# Substitutions in a minibinder against a PqqD family protein

## Starting design

The starting design was a 90-residue minibinder that held a helix and a β-sheet against its target, a PqqD family protein from Bacillota.

Target sequence: MKKNNNVISENYLERKPARPEGISWSADENGIVTLDIENTGAFNRIAQKLLKKPKVTHIHLDEIGSFVWPLLDGEKNIIELGKEVEKHFGEKANPLYERLAKYFQILDSYHFVEWK

Starting binder sequence: DEEEEEEEEAFEEFFENFLEAIEELIDEASKDNDDDDEDDFTIEIYLGLEYLEKGKYMLTMFAYVIDGGKPSYKVRMEFYFEDEEEEEEQ

Backbone model:
Amino acid sequence: MKKNNNVISENYLERKPARPEGISWSADENGIVTLDIENTGAFNRIAQKLLKKPKVTHIHLDEIGSFVWPLLDGEKNIIELGKEVEKHFGEKANPLYERLAKYFQILDSYHFVEWK
Amino acid sequence: DEEEEEEEEAFEEFFENFLEAIEELIDEASKDNDDDDEDDFTIEIYLGLEYLEKGKYMLTMFAYVIDGGKPSYKVRMEFYFEDEEEEEEQ
């Protein structure tokens, strides 16, 4: 527990993020991922707060997020994910692990990631 | 650890404010019709994390409501993450 910027203490980069079961998703022809969030209660913080519930909520991820999302299988840790991101984006992904850590912090806040 | 708690609270407040703004969009989208149409709308949210400069990131959350295939209203909100960088100490 040291760097409270983008890294949680201990072996954060060795943790293995996984997609939650209840989130459907798809990718378009450009690889941009959309999460399909039904208005179910427990894991959908958006639906929990709304008085009028939409038929569906679509979450569109940015380019790096879209590349990472399909790779979240609970078998790769963040170090391994970072190698794939660097291979695909090169310098565009810098600063690599700080951005990934921040990205996962955001996903975790929405309950869009589980940790193995 | 204390700084982590403060940032987490600030992000939660930002998220709550974003949801309140979405609620207002939903209310505006349903004003001209009876309330039976509320099942037919969708919410589209776009998330973007941008690197601004060393230790500074911006999360953009942009949302709009689609009612009957027609976009009605939009909201855009930004949250800034600022990490202390250990550039060079005095």
């Amino acid at each position: 527990m040291k760097k409270n910027n983008n890294v949680i203490s201990e072996n954060y980069l060795e943790r293995k993020p996984a997609r939650p079961e209840g989130i459907s998703w798809s990718a378009d022809e450009n690889g941009i991922v959309t999460l399909d969030i039904e208005n179910t209660g427990a894991f959908n913080r958006i639906a929990q707060k709304l008085l009028k519930k939409p038929k569906v909520t679509h979450i569109h991820l940015d380019e790096i997020g879209s590349f990472v999302w399909p790779l979240l299988d609970g078998e790769k840790n963040i170090i391994e994910l970072g190698k794939e991101v660097e291979k695909h984006f090169g310098e565009k992904a810098n600063p690599l692990y700080e951005r990934l850590a921040k990205y996962f912090q955001i996903l975790d806040s929405y309950h869009f990631v589980e940790w193995k | 650890d204390e700084e982590e708690e403060e940032e987490e609270e600030a992000f939660e407040e930002f998220f709550e404010n974003f949801l309140e703004a979405i609620e207002e969009l939903i209310d505006e989208a349903s004003k001209d019709n009876d309330d039976d149409d509320e099942d037919d709308f969708t919410i589209e949210i776009y998330l973007g994390l941008e690197y601004l400069e060393k230790g500074k990131y911006m999360l953009t959350m942009f949302a709009y409501v689609i009612d009957g295939g027609k976009p009605s209203y939009k909201v855009r909100m930004e949250f800034y993450f600022e990490d202390e960088e250990e550039e060079e100490e005095q």

All structures and binding effects described here were predicted by computation, not measured in a laboratory.

The binder's first strand, from Phe41 to Leu47, paired through its backbone with target residues Lys55 to Asp62. Its first helix laid Phe15, Leu19 and Ile22 against the target helix bearing Ile46 and Leu50, with Glu12 and Glu16 forming salt bridges alongside. Binder Leu49, Leu59 and Phe81 gathered around target Ile106 on another helix.

Each variant was compared with the parent sequence, the best design up to that point, and replaced it only if predicted to be better. Residues below belong to the binder unless assigned to the target.

## E12I, E23L, Y51N and F81Y

These substitutions seemed to hurt predicted binding severely. No reliable pose emerged, so the new contacts were unknown. In the parent, Glu12 had paired with target Arg45, Glu23 had hydrogen-bonded to the backbone of target Leu51, Tyr51 had rested on target Pro95 and Arg99, and Phe81 had covered target Lys102 and Ile106.

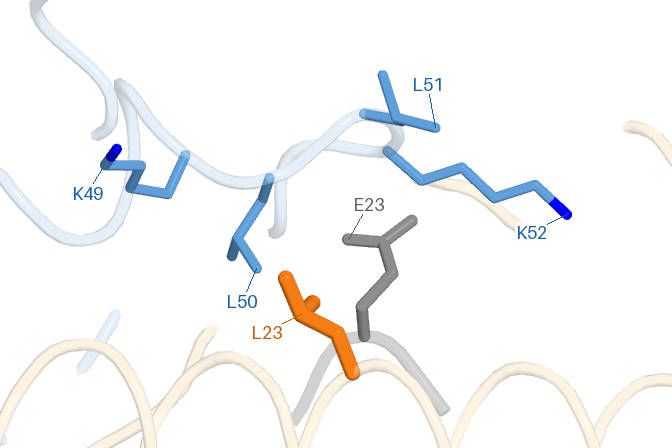
E23L near target Lys49, Leu50, Leu51 and Lys52, with the variant laid onto the earlier pose, the old side chain gray, the new one orange and target residues blue. The close-ups each come from a single predicted structure, whose polar contacts are dashed; the discussion ignores those that don't recur across predictions.

## E38L, D39Q, F41V and L49V

The computed verdict on this variant was detrimental. Val41 and Val49 kept backbone hydrogen bonds, but Val41 lost the packing against target Lys52 to Pro54, and Val49 that against target Lys102, Tyr103 and Ile106. The pose shifted. Positions 38 and 39 had been peripheral, so valine's short reach was the likelier cause.

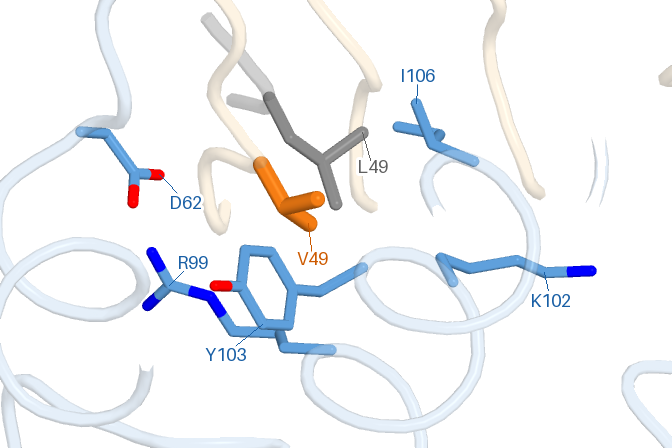
L49V with target Asp62, Arg99, Lys102, Tyr103 and Ile106.

## E4L

The binder bearing E4L was predicted to underperform the parent sequence. Glu4 had only grazed target Asn4, and leucine made no lasting contact, which left the decline unexplained.

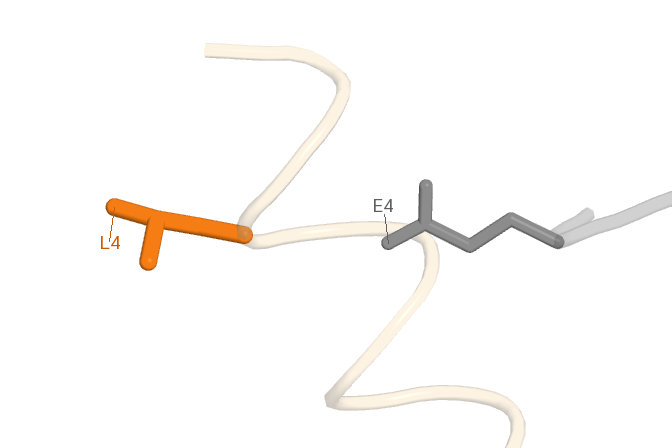
E4L, with the old binder laid onto the new pose and no target residue close enough to draw.

## E7L, E23I, Y57R and E84S

Set against the parent sequence, this variant was a much weaker binder in the model. It could not be placed with confidence. The substitutions removed the carboxylate that paired Glu7 with target Lys102, again made position 23 nonpolar, and put a positive charge where Tyr57 had met target Arg99. Any of these could have contributed; Glu84 had scarcely touched the target.

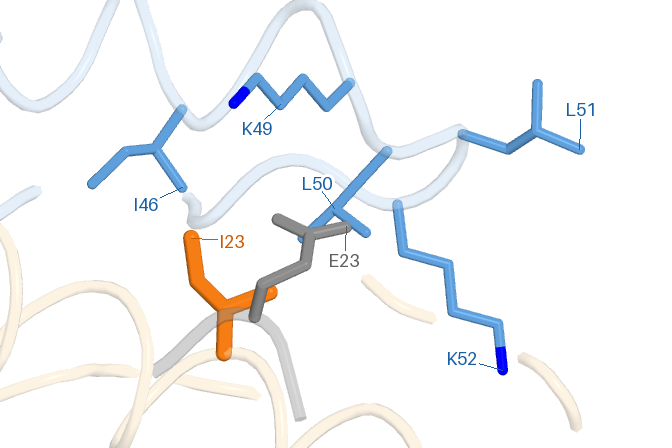
E23I with target Ile46, Lys49, Leu50, Leu51 and Lys52.

## G48N

Following G48N, the complex was predicted to be more stable, and the substitution was carried forward. Like glycine, asparagine only brushed target Asp62. Elsewhere, Glu16 gained a salt bridge to target Arg45 and Ser30 lost its hydrogen bond to target Lys52. Replacing a flexible glycine may have steadied the strand, but the local contacts did not explain the gain.

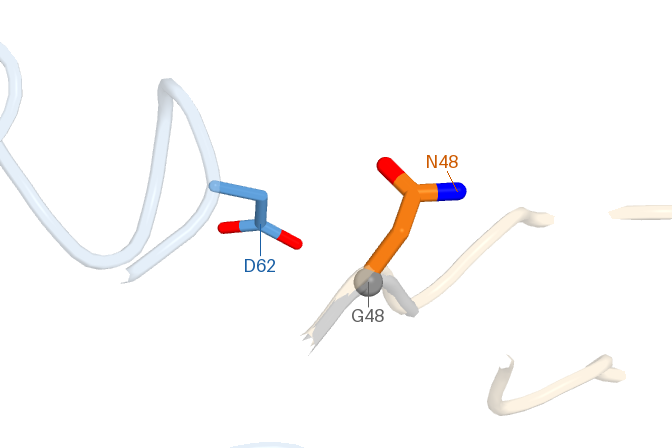
G48N beside target Asp62.

## E16D

The E16D change seemed to do nothing to predicted binding. Glutamate had bridged target Arg45 and Lys49, whereas the shorter aspartate reached only Arg45, which apparently sufficed.

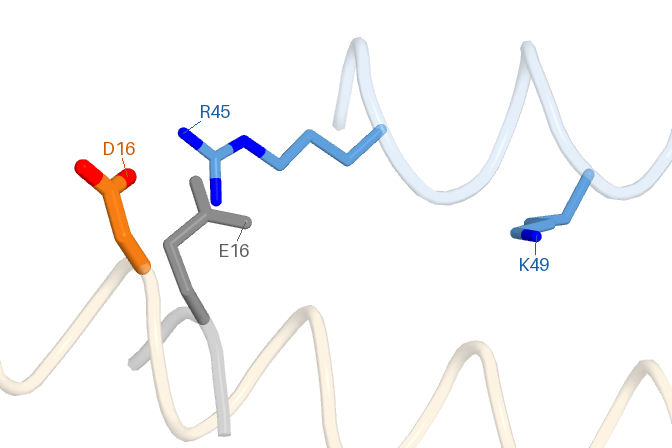
E16D with target Arg45 and Lys49.

## E12N, L49E, L59I and E85R

This variant was assessed computationally as detrimental. Glu49 formed a salt bridge with target Arg99 but gave up leucine's packing against target Lys102, Tyr103 and Ile106. Asn12 exchanged the salt bridge to target Arg45 for a hydrogen bond to target Ser109. Ile59 still met target Ile106, and position 85 stayed out of contact. The new polar interactions probably could not repay the lost packing and charge pairing.

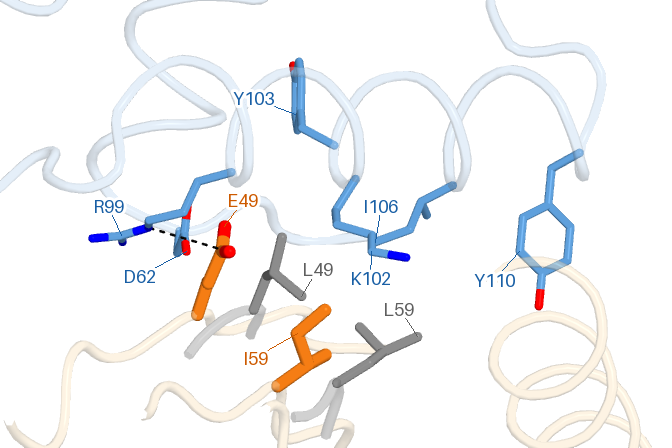
L49E and L59I with target Asp62, Arg99, Lys102, Tyr103, Ile106 and Tyr110.

## E3A, E4L, F41I and Y57W

The binder bearing these substitutions outperformed the parent sequence in the prediction, and all four were carried forward. Tyr57 had lain against target Arg99 and Lys102 and hydrogen-bonded to target Glu98. The larger tryptophan ring spread across all three and reached target Pro95, making it the most plausible source of the gain, although it was not tested alone. Ile41 preserved phenylalanine's contacts with target Pro54 and Lys55. Ala3 and Leu4 lay off the interface, and E4L was retained despite its unfavorable result alone.

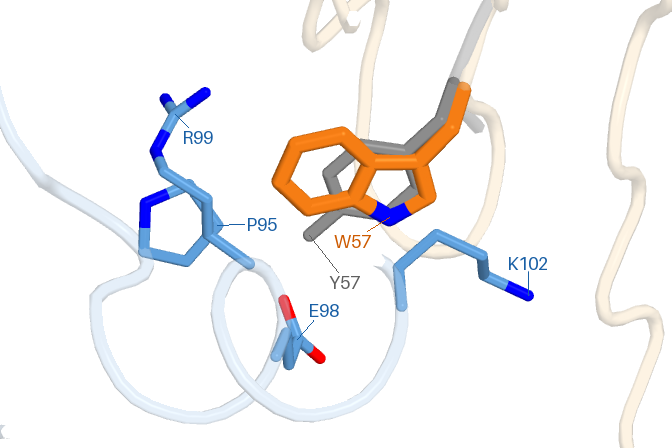
Y57W with target Pro95, Glu98, Arg99 and Lys102.

## D1S, F15L and E23S

Relative to the parent sequence, this variant was a stronger predicted binder, and it became the new parent. Leu15 kept phenylalanine's contact with target Tyr110 while trading target Ile46 for Arg45 and Ser109. Glu23 had by then been paired with target Lys49; serine instead hydrogen-bonded to target Lys53. Ser1 made no stable contact. A better fit of the helix may have been responsible, but no single substitution could be credited.

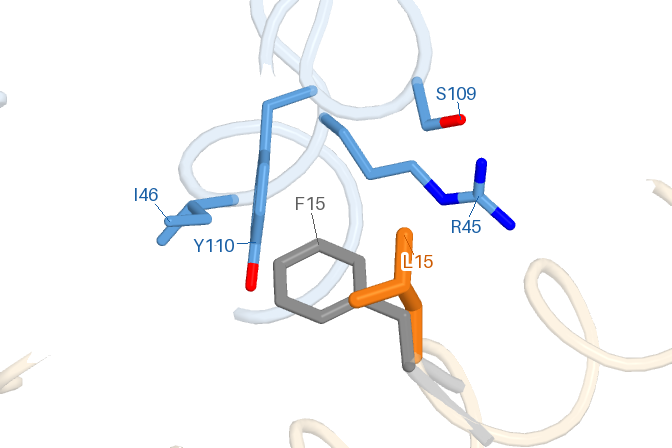
F15L with target Arg45, Ile46, Ser109 and Tyr110.

## M61H

After M61H, the modelled complex was about equally stable. Histidine replaced methionine's packing against target Tyr110 with a hydrogen bond. The salt bridges of Glu12 and Glu16 disappeared while Ile26, Ser30 and Ile45 gained contacts, and these changes may have offset one another.

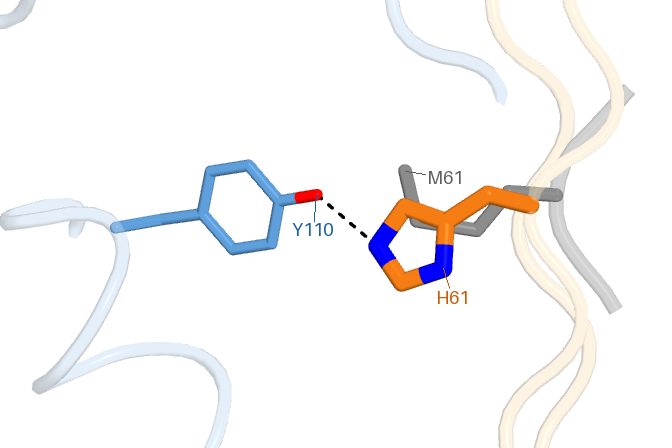
M61H beside target Tyr110.

## A10L, E16D and E78K

These changes seemed to leave predicted binding unaltered. Positions 10 and 78 remained off the interface. Asp16 moved the salt bridge from target Lys49 to Arg45 while still resting against Lys49, so a charge pair survived.

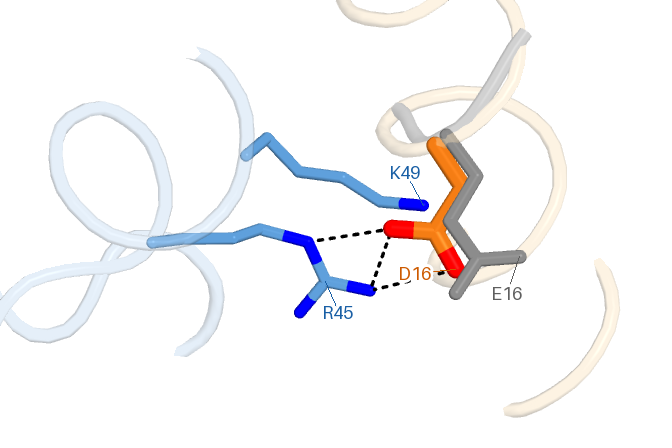
E16D with target Arg45 and Lys49.

## E16D, D40N and P71E

The computed verdict on this variant was inconsequential. Asp16 again paired with target Arg45 in place of Lys49. In the loops, Asn40 came only into marginal contact with target Lys55, and position 71 stayed clear.

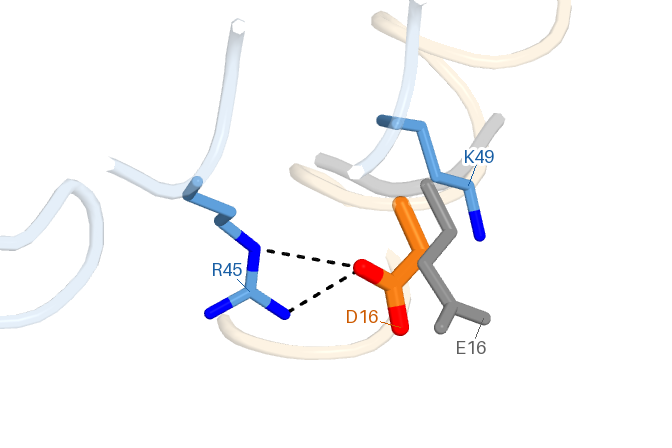
E16D near target Arg45 and Lys49.

## I43A, E44Q, Y46E and E87Q

The binder with these substitutions was expected to underperform the parent sequence. Ala43 lost isoleucine's packing against target Thr57 and its backbone bond to target Val56, and neighboring Ile41 released target Pro54 and Lys55. Gln44 kept a hydrogen bond to target His60 but not His58. Glu46 still lay against target His60, and position 87 was uninvolved. The pattern suggested that the paired strand frayed without a bulky side chain at position 43.

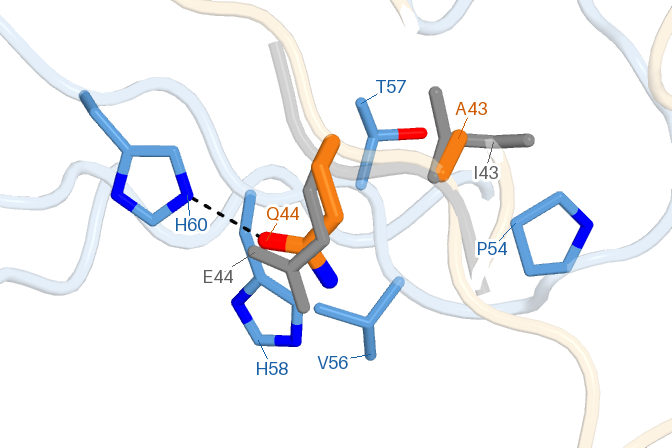
I43A and E44Q with target Pro54, Val56, Thr57, His58 and His60.

## E12K, I41V and Y51F

Compared with the parent sequence, this variant was a weaker binder in the model. Lys12 put a positive charge in place of the partner of target Arg45 and made no lasting contact. Val41 hardly reached target Pro54 and lost the backbone bond to target Lys55, while Leu19, Ile22 and Ser23 also lost contacts. Phe51 rested on target Pro95 as tyrosine had, pointing to the other two substitutions as likelier causes.

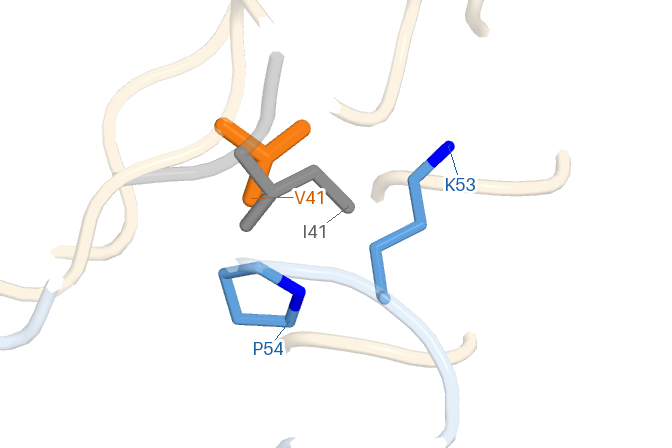
I41V with target Lys53 and Pro54.

## L19K, Y46K and F81L

Following these substitutions, the predicted complex was far less stable. Leu19 had sat against target Ile46 and Lys49; lysine met target Phe43 instead, and Glu12, Glu16 and Ile22 lost their contacts. Leu81 retained target Lys102 but no longer reached target Ile106, while Lys46 stayed against target His60. A positive charge in a hydrophobic patch flanked by basic residues probably unsettled the helix, and the smaller residue at position 81 may have added to the loss.

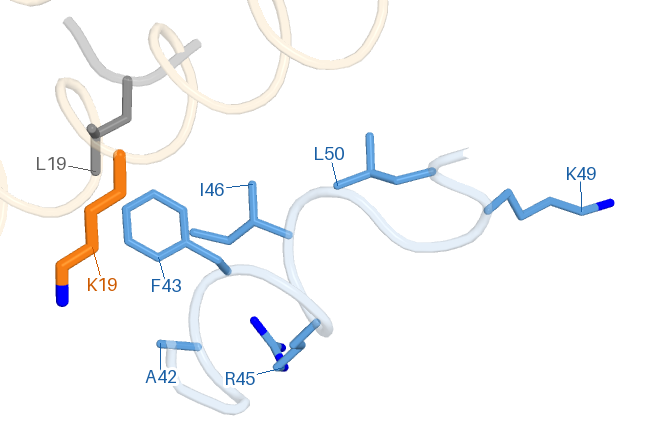
L19K with target Ala42, Phe43, Arg45, Ile46, Lys49 and Leu50.

## K31E

The K31E change appeared to make no difference to predicted binding. Neither side chain engaged the target, and the loss of a hydrogen bond between the Gly55 backbone and target Glu98 carried no evident cost.

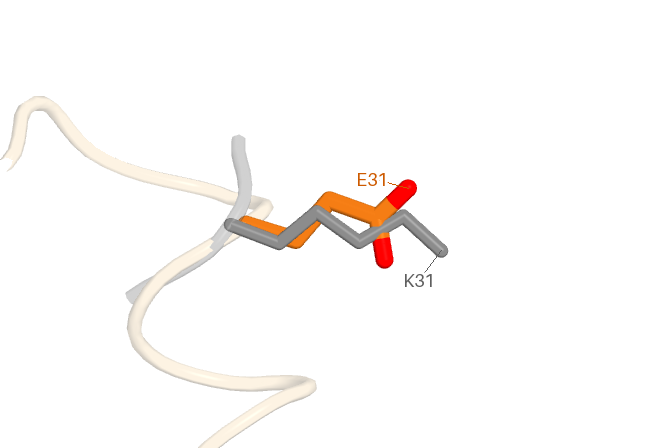
K31E, with no target residue close enough to draw.

## E44R, F81H and E84D

The computational assessment of this variant was strongly detrimental. His81 lost phenylalanine's packing against target Lys102 and Ile106, and Arg44 hydrogen-bonded to target His60 but no longer to His58. Position 84 remained out of contact. The pose shifted, and Phe11, Glu12 and Ile22 lost their partners. Tyrosine, leucine and histidine at position 81 had each accompanied a large decline, suggesting a need for a large, fully nonpolar ring, although none was tested alone.

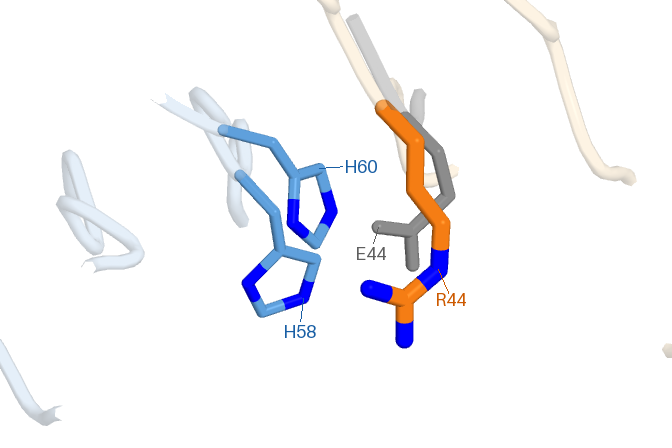
E44R with target His58 and His60.

## E16D

The binder bearing E16D alone, now on the updated parent sequence, was predicted to perform like that parent. Aspartate paired with both target Arg45 and Lys49, where glutamate had reached only Lys49, and Asp40 gained a salt bridge to target Lys55. Additional exposed charge pairs apparently added little.

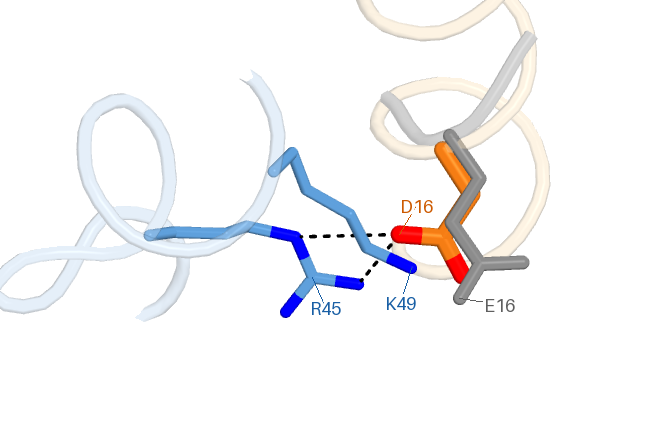
E16D alongside target Arg45 and Lys49.

## E38T

Set against the parent sequence, the E38T variant was an equivalent binder by prediction. Threonine hydrogen-bonded to the backbone of target Lys53, which glutamate had only skimmed. In a loop, such a bond may gain little over hydrogen bonding to water.

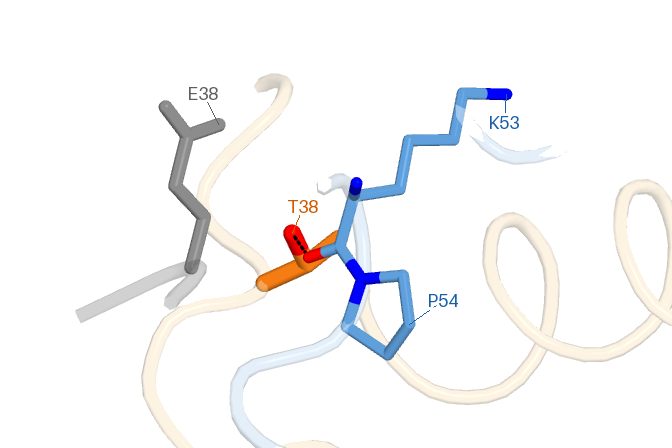
E38T with target Lys53 and Pro54.

## Final design

The best design combined D1S, E3A, E4L, F15L, E23S, F41I, G48N and Y57W. It was predicted to bind far better than the starting design, with a confidently modelled interface.

Final binder sequence: SEALEEEEEAFEEFLENFLEAISELIDEASKDNDDDDEDDITIEIYLNLEYLEKGKWMLTMFAYVIDGGKPSYKVRMEFYFEDEEEEEEQ

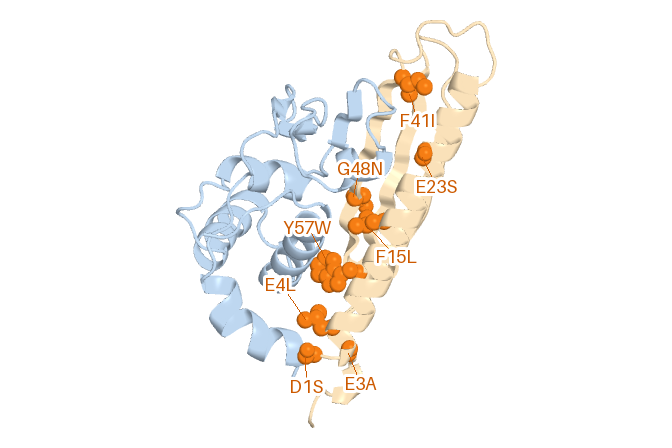
The whole final complex, with the target pale blue, the binder pale orange and the side chains that differ from the start as orange spheres.

## What the predictions favored

The predictions favored a strand paired with target Lys55 to Asp62, with bulky hydrophobic side chains at Ile41, Ile43, Ile45 and Leu47 and with Glu44 hydrogen-bonded to target His58 and His60. Asparagine was preferred to glycine at position 48. Leu49, Leu59 and Phe81 provided nonpolar cover for target Ile106, and the broad ring of Trp57 spanned target Pro95, Glu98, Arg99 and Lys102.

On the helix, the favored pattern was hydrophobic Leu15, Leu19 and Ile22, small polar Ser23, and acids at positions 12 and 16 facing target Arg45 and Lys49. Either acid served at position 16, and histidine could replace Met61.

The features to avoid, inferred from variants with several substitutions, were valine at position 41, alanine at 43, a shorter or charged residue at 49, replacement of Phe81 or Glu44, large nonpolar residues at 23, and positive charges at 12, 19 or 57 facing the target's basic helices. Extra polar contacts at the rim brought no predicted gain.